# A nanobody against a cupin domain, one variant at a time

The target is the (S)-ureidoglycine aminohydrolase cupin domain-containing protein from Chromatiaceae. Both chains are numbered sequentially from their first residue.

Target sequence: MSDLEIRCEHKPSPAKLDVMGVYDWPIWKKEPSTFSWRYDQTETCYVLRGRFRVTPEGGEPQAFGRGDLITFPAGLSCTWEIIEAVEKHYDFA

Starting nanobody, the first parent sequence: QVQLQESGGGLVQPGGSLRLSCAASGSTSSIWLMGWYRQPPGKQREWVATINDEGETYYADSVKGRFAISRDNAKNTVYLQMNDLKPEDTAVYYCNAIAEGSQSWGQGTQVTVSS

The predicted pose of the binder on its target:
């Protein structure tokens, strides 16, 4: 059974990011906005700039920003609120 | 809901060219990003190229200068022009769309570069 918890590591080491290959992942940009999202696959992402909140369905909002390495588990339904324009590397697996 | 259908794969000699197409249907007005990924034999899926709704393009280092992604909004179709193909480019190529609400994958098209 999948763990539906959002995991976050704040400001992981540059060496860890290089080993993971984060900078070879595609870039996603989004201006301030609110939208729903459902994860069919786990997303791992690294935030280059911006500020946003993600509220799991039935859960509490969590805030994220520059330097966060985040894992959104498959099966998660949520609402995204982009507060400051976001730019992030992302990988679905 | 967005559905994706790839086409244009095949067998080609090293140095040759192919153009892949990905036709999107369904809720296509909600698409923010479209792109191509590939899965080489025995390896994990890897990102190739992305084009966003403003027309900005991004490429993996391994394909820069050889591949070009483009979009025809009238046909809701994204293309991947692959030039100077190498054996290392052999893979199943998948189209991906990121739209409001979720992402979508196509079923893939095989590209084989073989002498």
């Amino acid at each position: 059974m999948s763990d539906l918890e959002i995991r976050c590591e704040h400001k992981p080491s540059p060496a860890k990011l290089d080993v993971m290959g984060v900078y070879d992942w595609p870039i996603w940009k989004k201006e301030p906005s609110t939208f729903s999202w459902r994860y069919d696959q786990t997303e791992t992402c690294y935030v280059l700039r911006g500020r946003f909140r993600v509220t799991p369905e039935g859960g509490e909002p969590q805030a994220f920003g520059r330097g966060d390495l985040i894992t959104f588990p498959a099966g998660l339904s949520c609402t995204w609120e982009i507060i400051e324009a976001v730019e992030k590397h992302y990988d679905f697996a | 809901q967005v559905q994706l259908q790839e086409s244009g794969g095949g067998l080609v000699q090293p140095g040759g060219s192919l153009r892949l197409s990905c036709a999107a249907s369904g809720s296509t007005s909600s698409i923010w990003l479209m792109g191509w990924y590939r899965q080489p034999p025995g390896k994990q899926r890897e990102w190739v190229a992305t084009i966003n709704d403003e027309g900005e393009t991004y490429y993996a280092d391994s394909v820069k200068g050889r591949f070009a992604i483009s979009r025809d909004n009238a046909k809701n179709t994204v293309y991947l022009q692959m030039n100077d193909l190498k054996p290392e480019d052999t893979a199943v190529y998948y189209c991906n769309a990121i739209a409001e609400g979720s992402q979508s994958w196509g079923q893939g098209t095989q590209v084989t570069v073989s002498s």

Both the structures and the binding effects described here were computed, and no experiment has yet tested them.

## 1. L33->S/S102->P

This variant changed L33 in CDR1, the first of the nanobody's three binding loops, and S102 in CDR3, the third. It is thought to leave this binder less able to bind the target than the parent sequence, which was therefore kept. In the parent, L33 packed against the target's Y90, while S102 only grazed W37 and R38. The model gave no trustworthy placement for the variant, so its new contacts are unknown. Serine is smaller and more polar than leucine, and the loss of greasy surface facing Y90 may have contributed. The two substitutions were not separated.

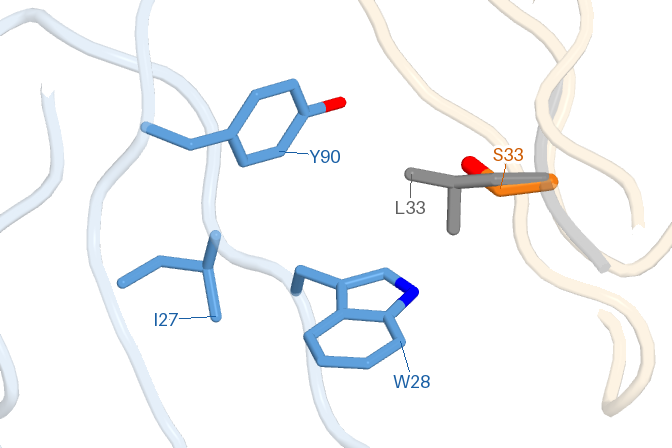
L33->S in the variant, laid onto the earlier design's pose, with the old side chain gray, the new one orange and target residues I27, W28 and Y90 blue. In every panel, a dashed line is a polar contact in that particular model; only those that persist from model to model count as bonds in the text.

## 2. W32->N

Here the tryptophan at position 32 in CDR1 became asparagine. The predicted effect of W32->N on binding was detrimental, and the parent sequence stayed in place. W32 had been a broad contact, lying against the target's W28, K30, F35 and W37. Asparagine is much smaller and has no aromatic ring, so it could not have covered the same surface. That loss is a plausible reason for the result in this sequence, although the variant's own pose was too uncertain to show what N32 did instead.

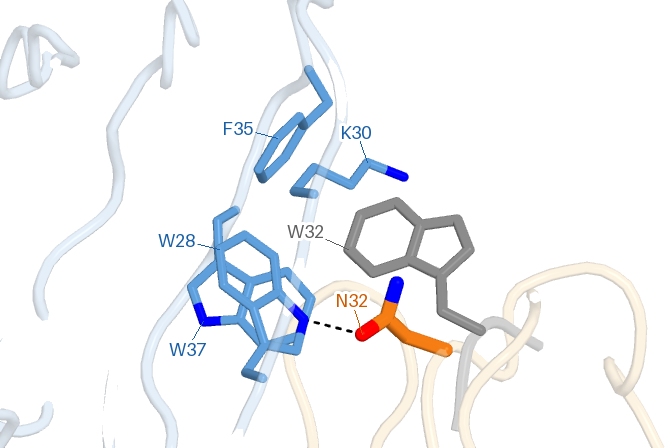
W32->N, with target residues W28, K30, F35 and W37.

## 3. E56->D

E56 sits in CDR2, the second binding loop, and this substitution shortened its side chain while keeping the negative charge. In this model, E56->D appears to leave the binder worse at binding the target, so the parent sequence was not replaced. E56 had formed a salt bridge with the target's K29. Aspartate could in principle pair with the same lysine, but its reach is shorter, which may have cost the contact. Without a dependable pose for the variant, this remains an inference.

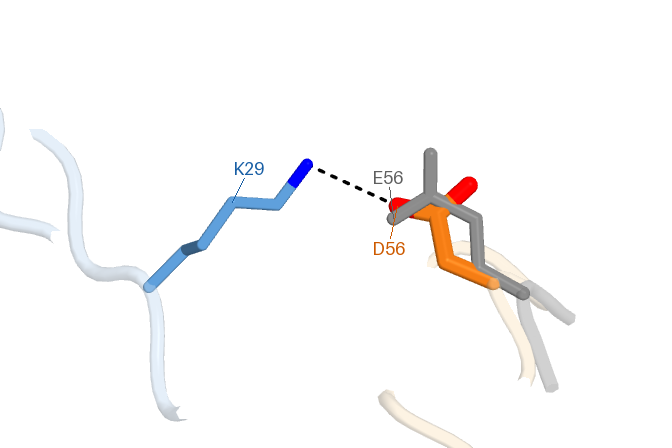
E56->D, with target residue K29.

## 4. W32->D/L33->F

Two neighbors in CDR1 changed together: W32 to a small, charged aspartate and L33 to a larger, aromatic phenylalanine. In this variant, the interaction with the target was predicted to be weakened, and the parent sequence was retained. W32 had covered W28, K30, F35 and W37 of the target, and L33 had packed on Y90. Replacing the tryptophan with a charged residue probably suited the aromatic part of that surface poorly. The placement was again unreliable, and the contribution of L33->F cannot be told apart.

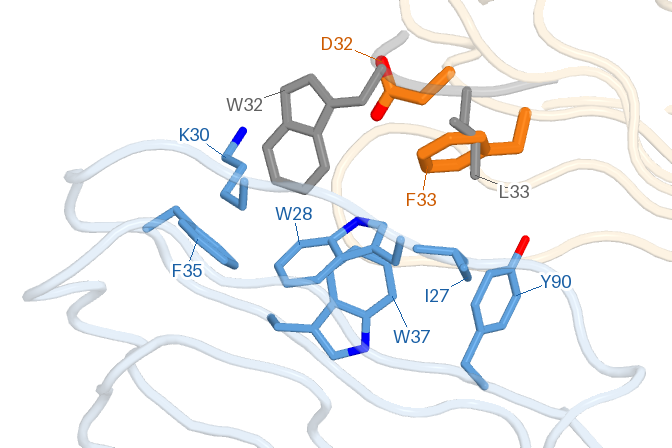
W32->D/L33->F, with target residues I27, W28, K30, F35, W37 and Y90.

## 5. I98->L

This single substitution in CDR3 exchanged one greasy side chain for another of the same size but different branching. The I98->L variant is thought to leave this binder far better able to bind the target, and it became the new parent sequence. Both I98 and L98 packed on the target's W37 and Y90. The listed contacts therefore do not explain the large predicted gain. The different shape of leucine may have fitted the two aromatic residues better, but the model does not establish that.

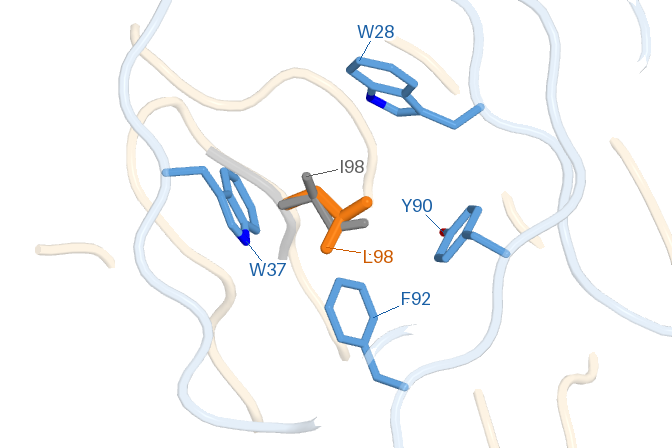
I98->L, with target residues W28, W37, Y90 and F92.

## 6. L33->Q/N52->D/S102->G

Added to L98, this variant altered one residue in each binding loop: L33 in CDR1, N52 in CDR2 and S102 in CDR3. The predicted effect of the three substitutions on binding was favorable, and all three were carried forward. L33 had packed on the target's W28 in the parent, whereas Q33 formed a hydrogen bond to Y90. Glutamine's polar amide made that kind of contact possible, which may have helped. Position 52 had no steady target contact before or after, and position 102 still only skimmed W37 and R38. None of the three can be given sole credit.

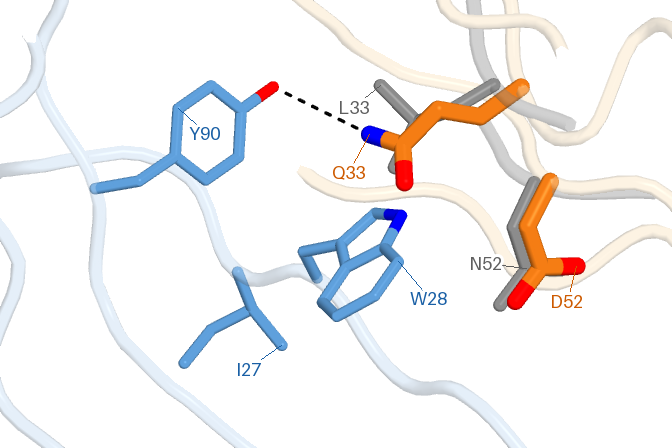
L33->Q/N52->D, with target residues I27, W28 and Y90.

## 7. E100->F

In CDR3, negatively charged E100 was replaced by a bulky aromatic residue. In this model, E100->F appears to leave the binder far worse at binding the target, and the parent sequence was kept. E100 had packed on the target's F35; F100 moved to W37 and R38. Q33, Y37 and Y58 gained packing on W28, P26 and K29, respectively. Against this, G101 lost its backbone hydrogen bond with S36, and Q103 no longer packed on W37. The disturbed neighboring contacts may have outweighed the new aromatic packing.

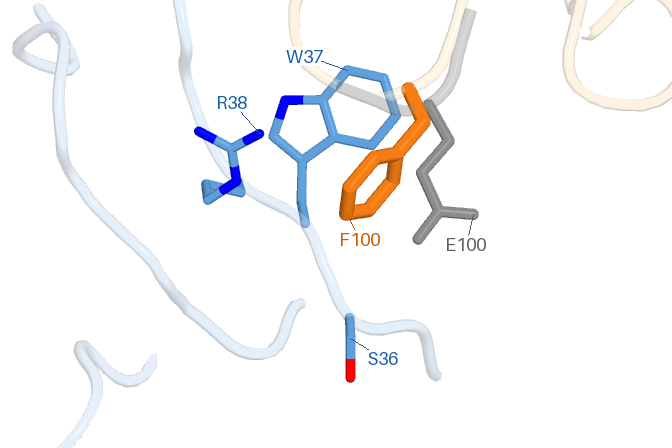
E100->F, with the old binder laid onto the new pose and target residues S36, W37 and R38.

## 8. W32->L/T50->D/A99->V

This variant touched all three loops: W32 in CDR1, T50 in CDR2 and A99 in CDR3. Its interaction with the target was predicted to be greatly weakened, so the parent sequence did not change. Before substitution, W32 packed on W28, K30, F35 and W37, while T50 and A99 made only marginal contact with P26 and W37, respectively. Leucine is greasy but lacks tryptophan's aromatic surface, a possible part of the loss. The modeled arrangement was not secure enough to show replacement contacts or divide the effect among the three.

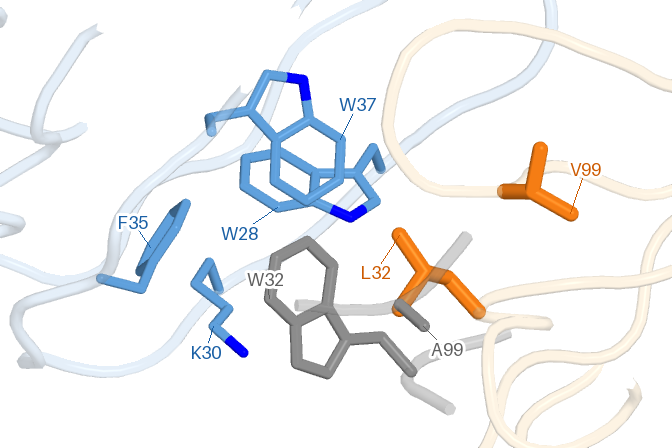
W32->L/A99->V, with target residues W28, K30, F35 and W37.

## 9. L98->Y/A99->F/G101->F

Three CDR3 positions received aromatic side chains. The variant is thought to leave this binder far less able to bind the target, and the parent sequence was retained. L98 had packed on W37 and Y90, A99 had lightly touched W37, and G101 had made backbone hydrogen bonds with S36 and R38. The added bulk may have been hard to accommodate, particularly at glycine, which has no side chain beyond a hydrogen. With no reliable pose and three simultaneous changes, the source of the loss stays open.

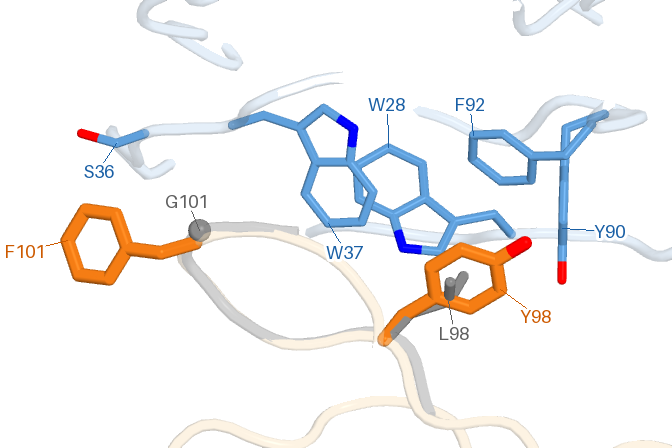
L98->Y/G101->F in the variant, laid onto the earlier design's pose, with target residues W28, S36, W37, Y90 and F92.

## 10. W32->F/T50->V/G102->E

Phenylalanine kept an aromatic ring at position 32, while valine entered CDR2 at position 50 and glutamate entered CDR3 at position 102. The predicted effect on binding was strongly detrimental, leaving the parent sequence unchanged. W32 had covered W28, K30, F35 and W37; T50 and G102 had been peripheral, near P26 and near W37 and R38, respectively. Phenylalanine offers less surface than tryptophan, which may have mattered. The variant could not be positioned with confidence, however, and the other two substitutions may also have contributed.

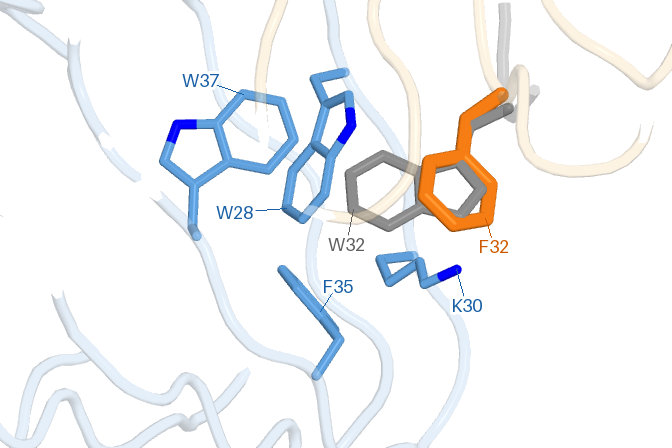
W32->F, with target residues W28, K30, F35 and W37.

## 11. L98->I/G102->S/Q103->M

This CDR3 variant returned position 98 to isoleucine and 102 to serine, and replaced Q103 with methionine. In this model, it appears to leave the binder worse at binding the target, so the parent sequence was kept. I98 still packed on W37 and Y90, and S102 still brushed W37 and R38. M103 kept the packing on W37 and F92 but lost Q103's hydrogen bond to the target's Q41. Losing that polar contact is one plausible reason, though the three substitutions were tested only together.

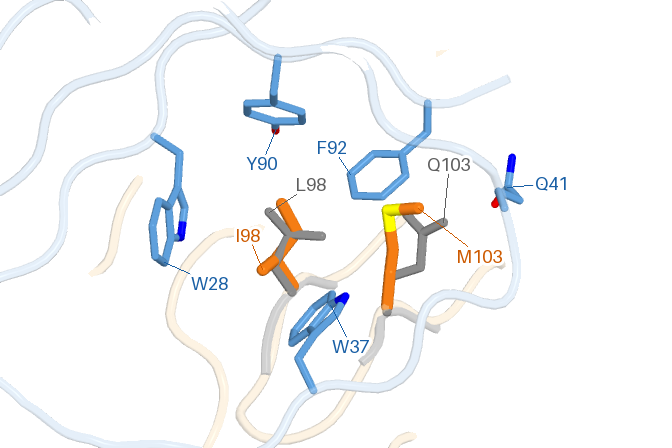
L98->I/Q103->M, with target residues W28, W37, Q41, Y90 and F92.

## 12. E100->N/G101->Y/Q103->L

Three more CDR3 residues changed: an acid to an amide, a glycine to a tyrosine, and a glutamine to a leucine. The interaction with the target was predicted to be greatly weakened, and the parent sequence remained. N100 exchanged packing on F35 for packing on W37 and a backbone hydrogen bond with R38. The backbone at 101 shifted from S36 and R38 to D40. L103 held Q41 through its backbone and still packed on F92, but lost W37. Framework residue W105 also lost its hydrogen bond to Q41. This rearrangement may have been costly, despite added packing by Y37, Y58 and L98.

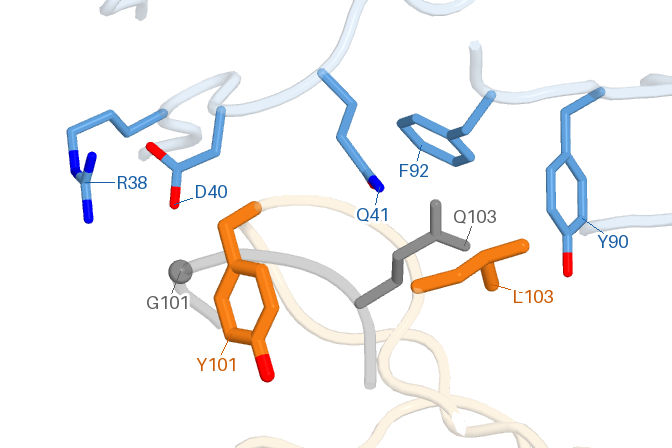
G101->Y/Q103->L, with the old binder laid onto the new pose and target residues R38, D40, Q41, Y90 and F92.

## 13. G101->D

This time the CDR3 glycine changed alone, gaining a short, negatively charged side chain. The G101->D variant is thought to leave this binder far less able to bind the target; the parent sequence was unchanged. G101 had made backbone hydrogen bonds with S36 and R38, but D101 had no steady target contact. Q33 gained packing on W28. The loss of the backbone contacts is the clearest available explanation, and the added side chain may have made them harder to keep.

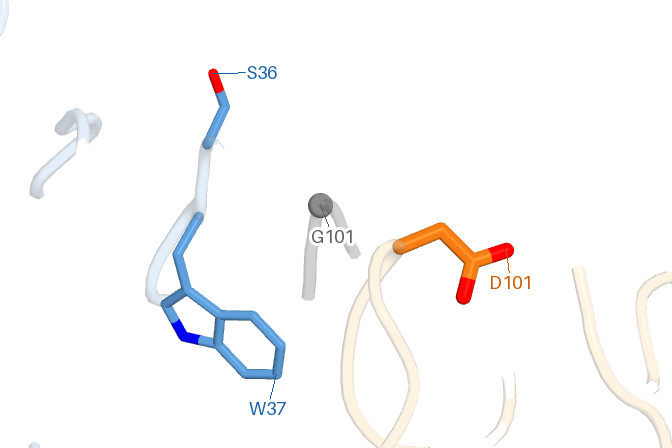
G101->D, with target residues S36 and W37.

## 14. Q33->L/L98->Y

This variant put leucine back at position 33 in CDR1 and placed tyrosine at position 98 in CDR3. The predicted effect on binding was strongly detrimental, and the parent sequence was retained. L33 packed on W28 and Y90 but gave up Q33's hydrogen bond to Y90. Y98 packed on W28, W37, Y90 and F92 and hydrogen-bonded to E43 and K88. W105 gained packing on F92, while Q103 lost W37. With so many contacts gained, the list does not explain the large loss, and it warns against judging a variant by contact number alone.

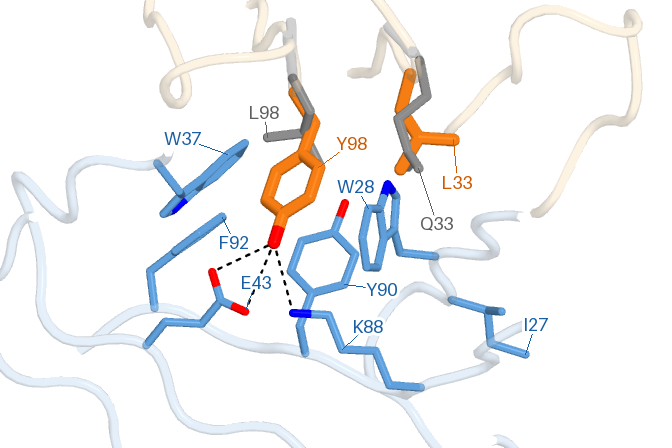
Q33->L/L98->Y, with target residues I27, W28, W37, E43, K88, Y90 and F92.

## 15. L98->G/G101->V

Position 98 lost its side chain, while position 101 gained a branched one. In this model, L98->G/G101->V appears to leave the binder far worse at binding the target, and the parent sequence was not replaced. L98 had packed on W37 and Y90, and G101 had paired through its backbone with S36 and R38. Glycine cannot supply leucine's greasy surface, so lost packing may have contributed. The model did not settle on a dependable placement, and the pair cannot be separated.

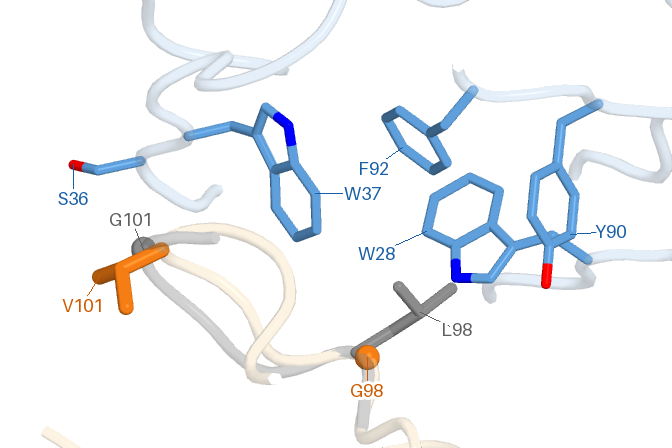
L98->G/G101->V in the variant, laid onto the earlier design's pose, with target residues W28, S36, W37, Y90 and F92.

## 16. G101->W

The same CDR3 glycine was replaced alone by tryptophan, the largest side chain available. In the G101->W variant, the interaction with the target was predicted to be greatly weakened, so the parent sequence stayed. W101 kept the backbone hydrogen bond with S36 and packed on that residue, but the one with R38 disappeared. The added bulk may have disturbed the close backbone pairing that glycine allowed.

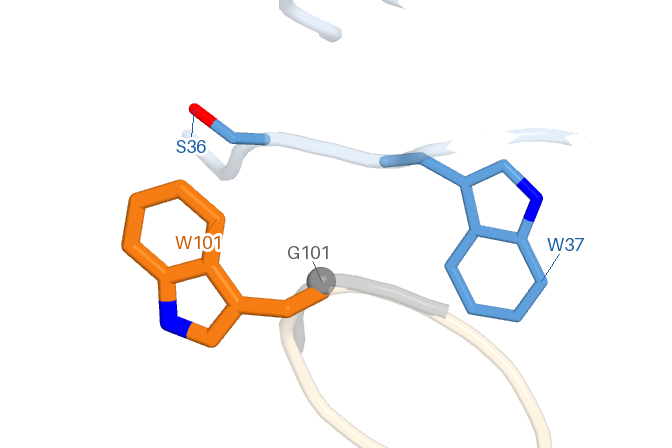
G101->W, with target residues S36 and W37.

## 17. W32->F/G101->V

Phenylalanine in CDR1 was combined with valine in CDR3. The variant is thought to leave this binder far less able to bind the target, and the parent sequence was kept. W32 had spread over W28, K30, F35 and W37, and G101 had held S36 and R38 through its backbone. Both a smaller aromatic surface at 32 and added bulk at 101 could have contributed. No trustworthy pose was available to distinguish them.

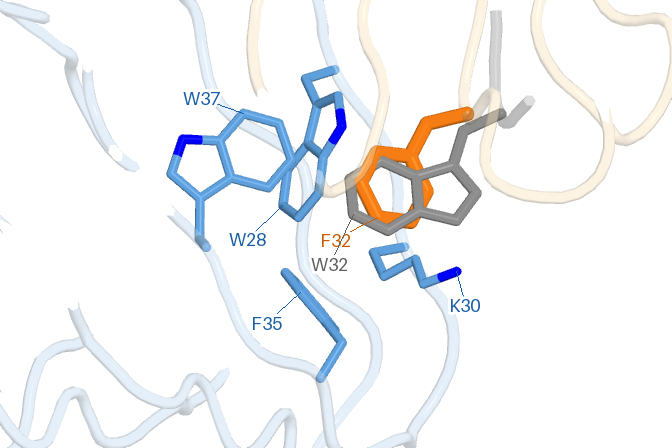
W32->F, with target residues W28, K30, F35 and W37.

## 18. W32->L/L98->F

This variant exchanged an aromatic residue for a greasy one in CDR1 and did the reverse in CDR3. The predicted effect on binding was strongly detrimental; the parent sequence did not change. W32 had packed on W28, K30, F35 and W37, and L98 on W37 and Y90. Phenylalanine is bulkier than leucine and may have fitted poorly at 98, while leucine offered less surface at 32. The uncertain pose leaves both as possibilities.

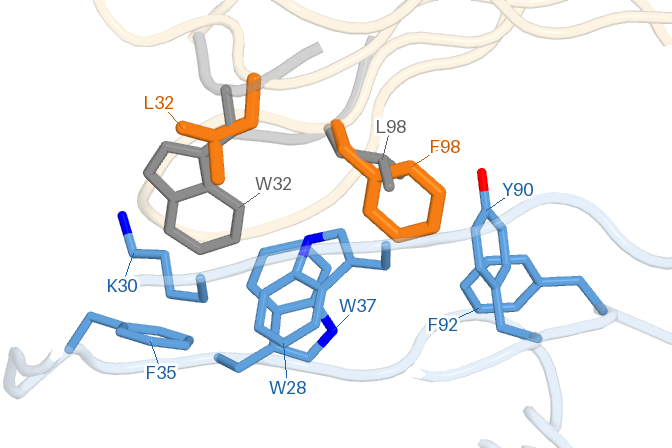
W32->L/L98->F, with target residues W28, K30, F35, W37, Y90 and F92.

## 19. W32->N/M34->V

Asparagine was placed at position 32 again, now in the sequence carrying Q33, D52, L98 and G102, and together with valine at position 34. In this model, W32->N/M34->V appears to leave the binder better at binding the target, and both substitutions were carried forward. N32 gave up the broad packing on K30, F35 and W37, but still packed on W28 and hydrogen-bonded to W28 and to the backbone of K29. Those polar contacts may have compensated. Q33 gained packing on Y90 and L98 on F92, while Q103 lost W37 and E54 came near the like-charged E31. Position 34 made no steady target contact, so the role of M34->V is unclear, as is the reason N32 fared differently here than in the starting sequence.

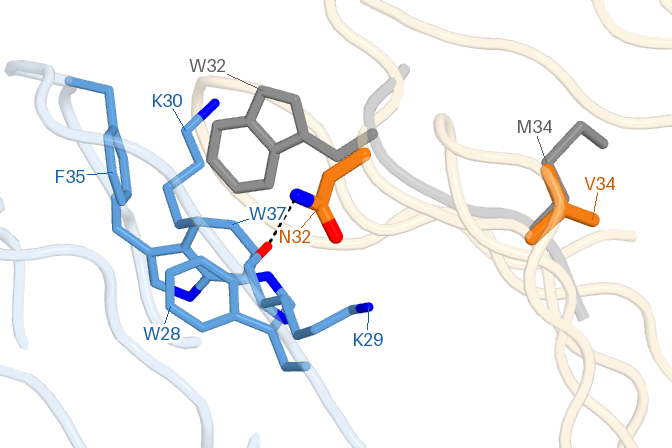
W32->N/M34->V, with target residues W28, K29, K30, F35 and W37.

## The final design

The last parent sequence was the best overall, and was predicted to bind far better than the starting nanobody. It carries W32->N, L33->Q, M34->V, N52->D, I98->L and S102->G.

Final sequence: QVQLQESGGGLVQPGGSLRLSCAASGSTSSINQVGWYRQPPGKQREWVATIDDEGETYYADSVKGRFAISRDNAKNTVYLQMNDLKPEDTAVYYCNALAEGGQSWGQGTQVTVSS

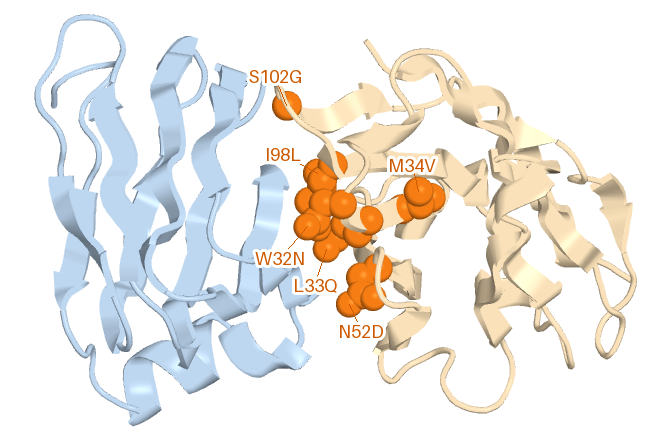
The whole final complex, with the target pale blue, the binder pale orange and the side chains that differ from the start shown as orange spheres.

## What this target wants from a binder

The predictions favor a compact CDR3 against the target's aromatic surface. Leucine at 98 has the clearest support: alone, it greatly improved on isoleucine, and it packs on W37, Y90 and F92 in the final model. Tyrosine, phenylalanine and glycine there appeared only in losing combinations. Glycine at 101 is equally worth keeping. Aspartate and tryptophan each failed alone, and every larger residue tried there accompanied a large predicted loss. Its backbone pairs with S36 and R38.

E100 is favored over phenylalanine, and Q103 offers a polar side chain for Q41, though its replacements were tested only in groups. In CDR1, glutamine at 33 suits Y90 and the backbone of I27, but its benefit was never isolated. Position 32 depends on context: asparagine lost in the starting sequence, yet gained alongside M34->V in the later one.

Around K29, the predictions favor negative charge. D52 and E54 both form salt bridges with it in the final model, although N52->D was not tested alone, and shortening E56 was unfavorable in the starting sequence. Acids also need care near the target's D24 and E31, where like charges sit close. Above all, the predictions advise against adding bulk at 101 or trading leucine at 98 for a larger aromatic residue merely to collect more contacts.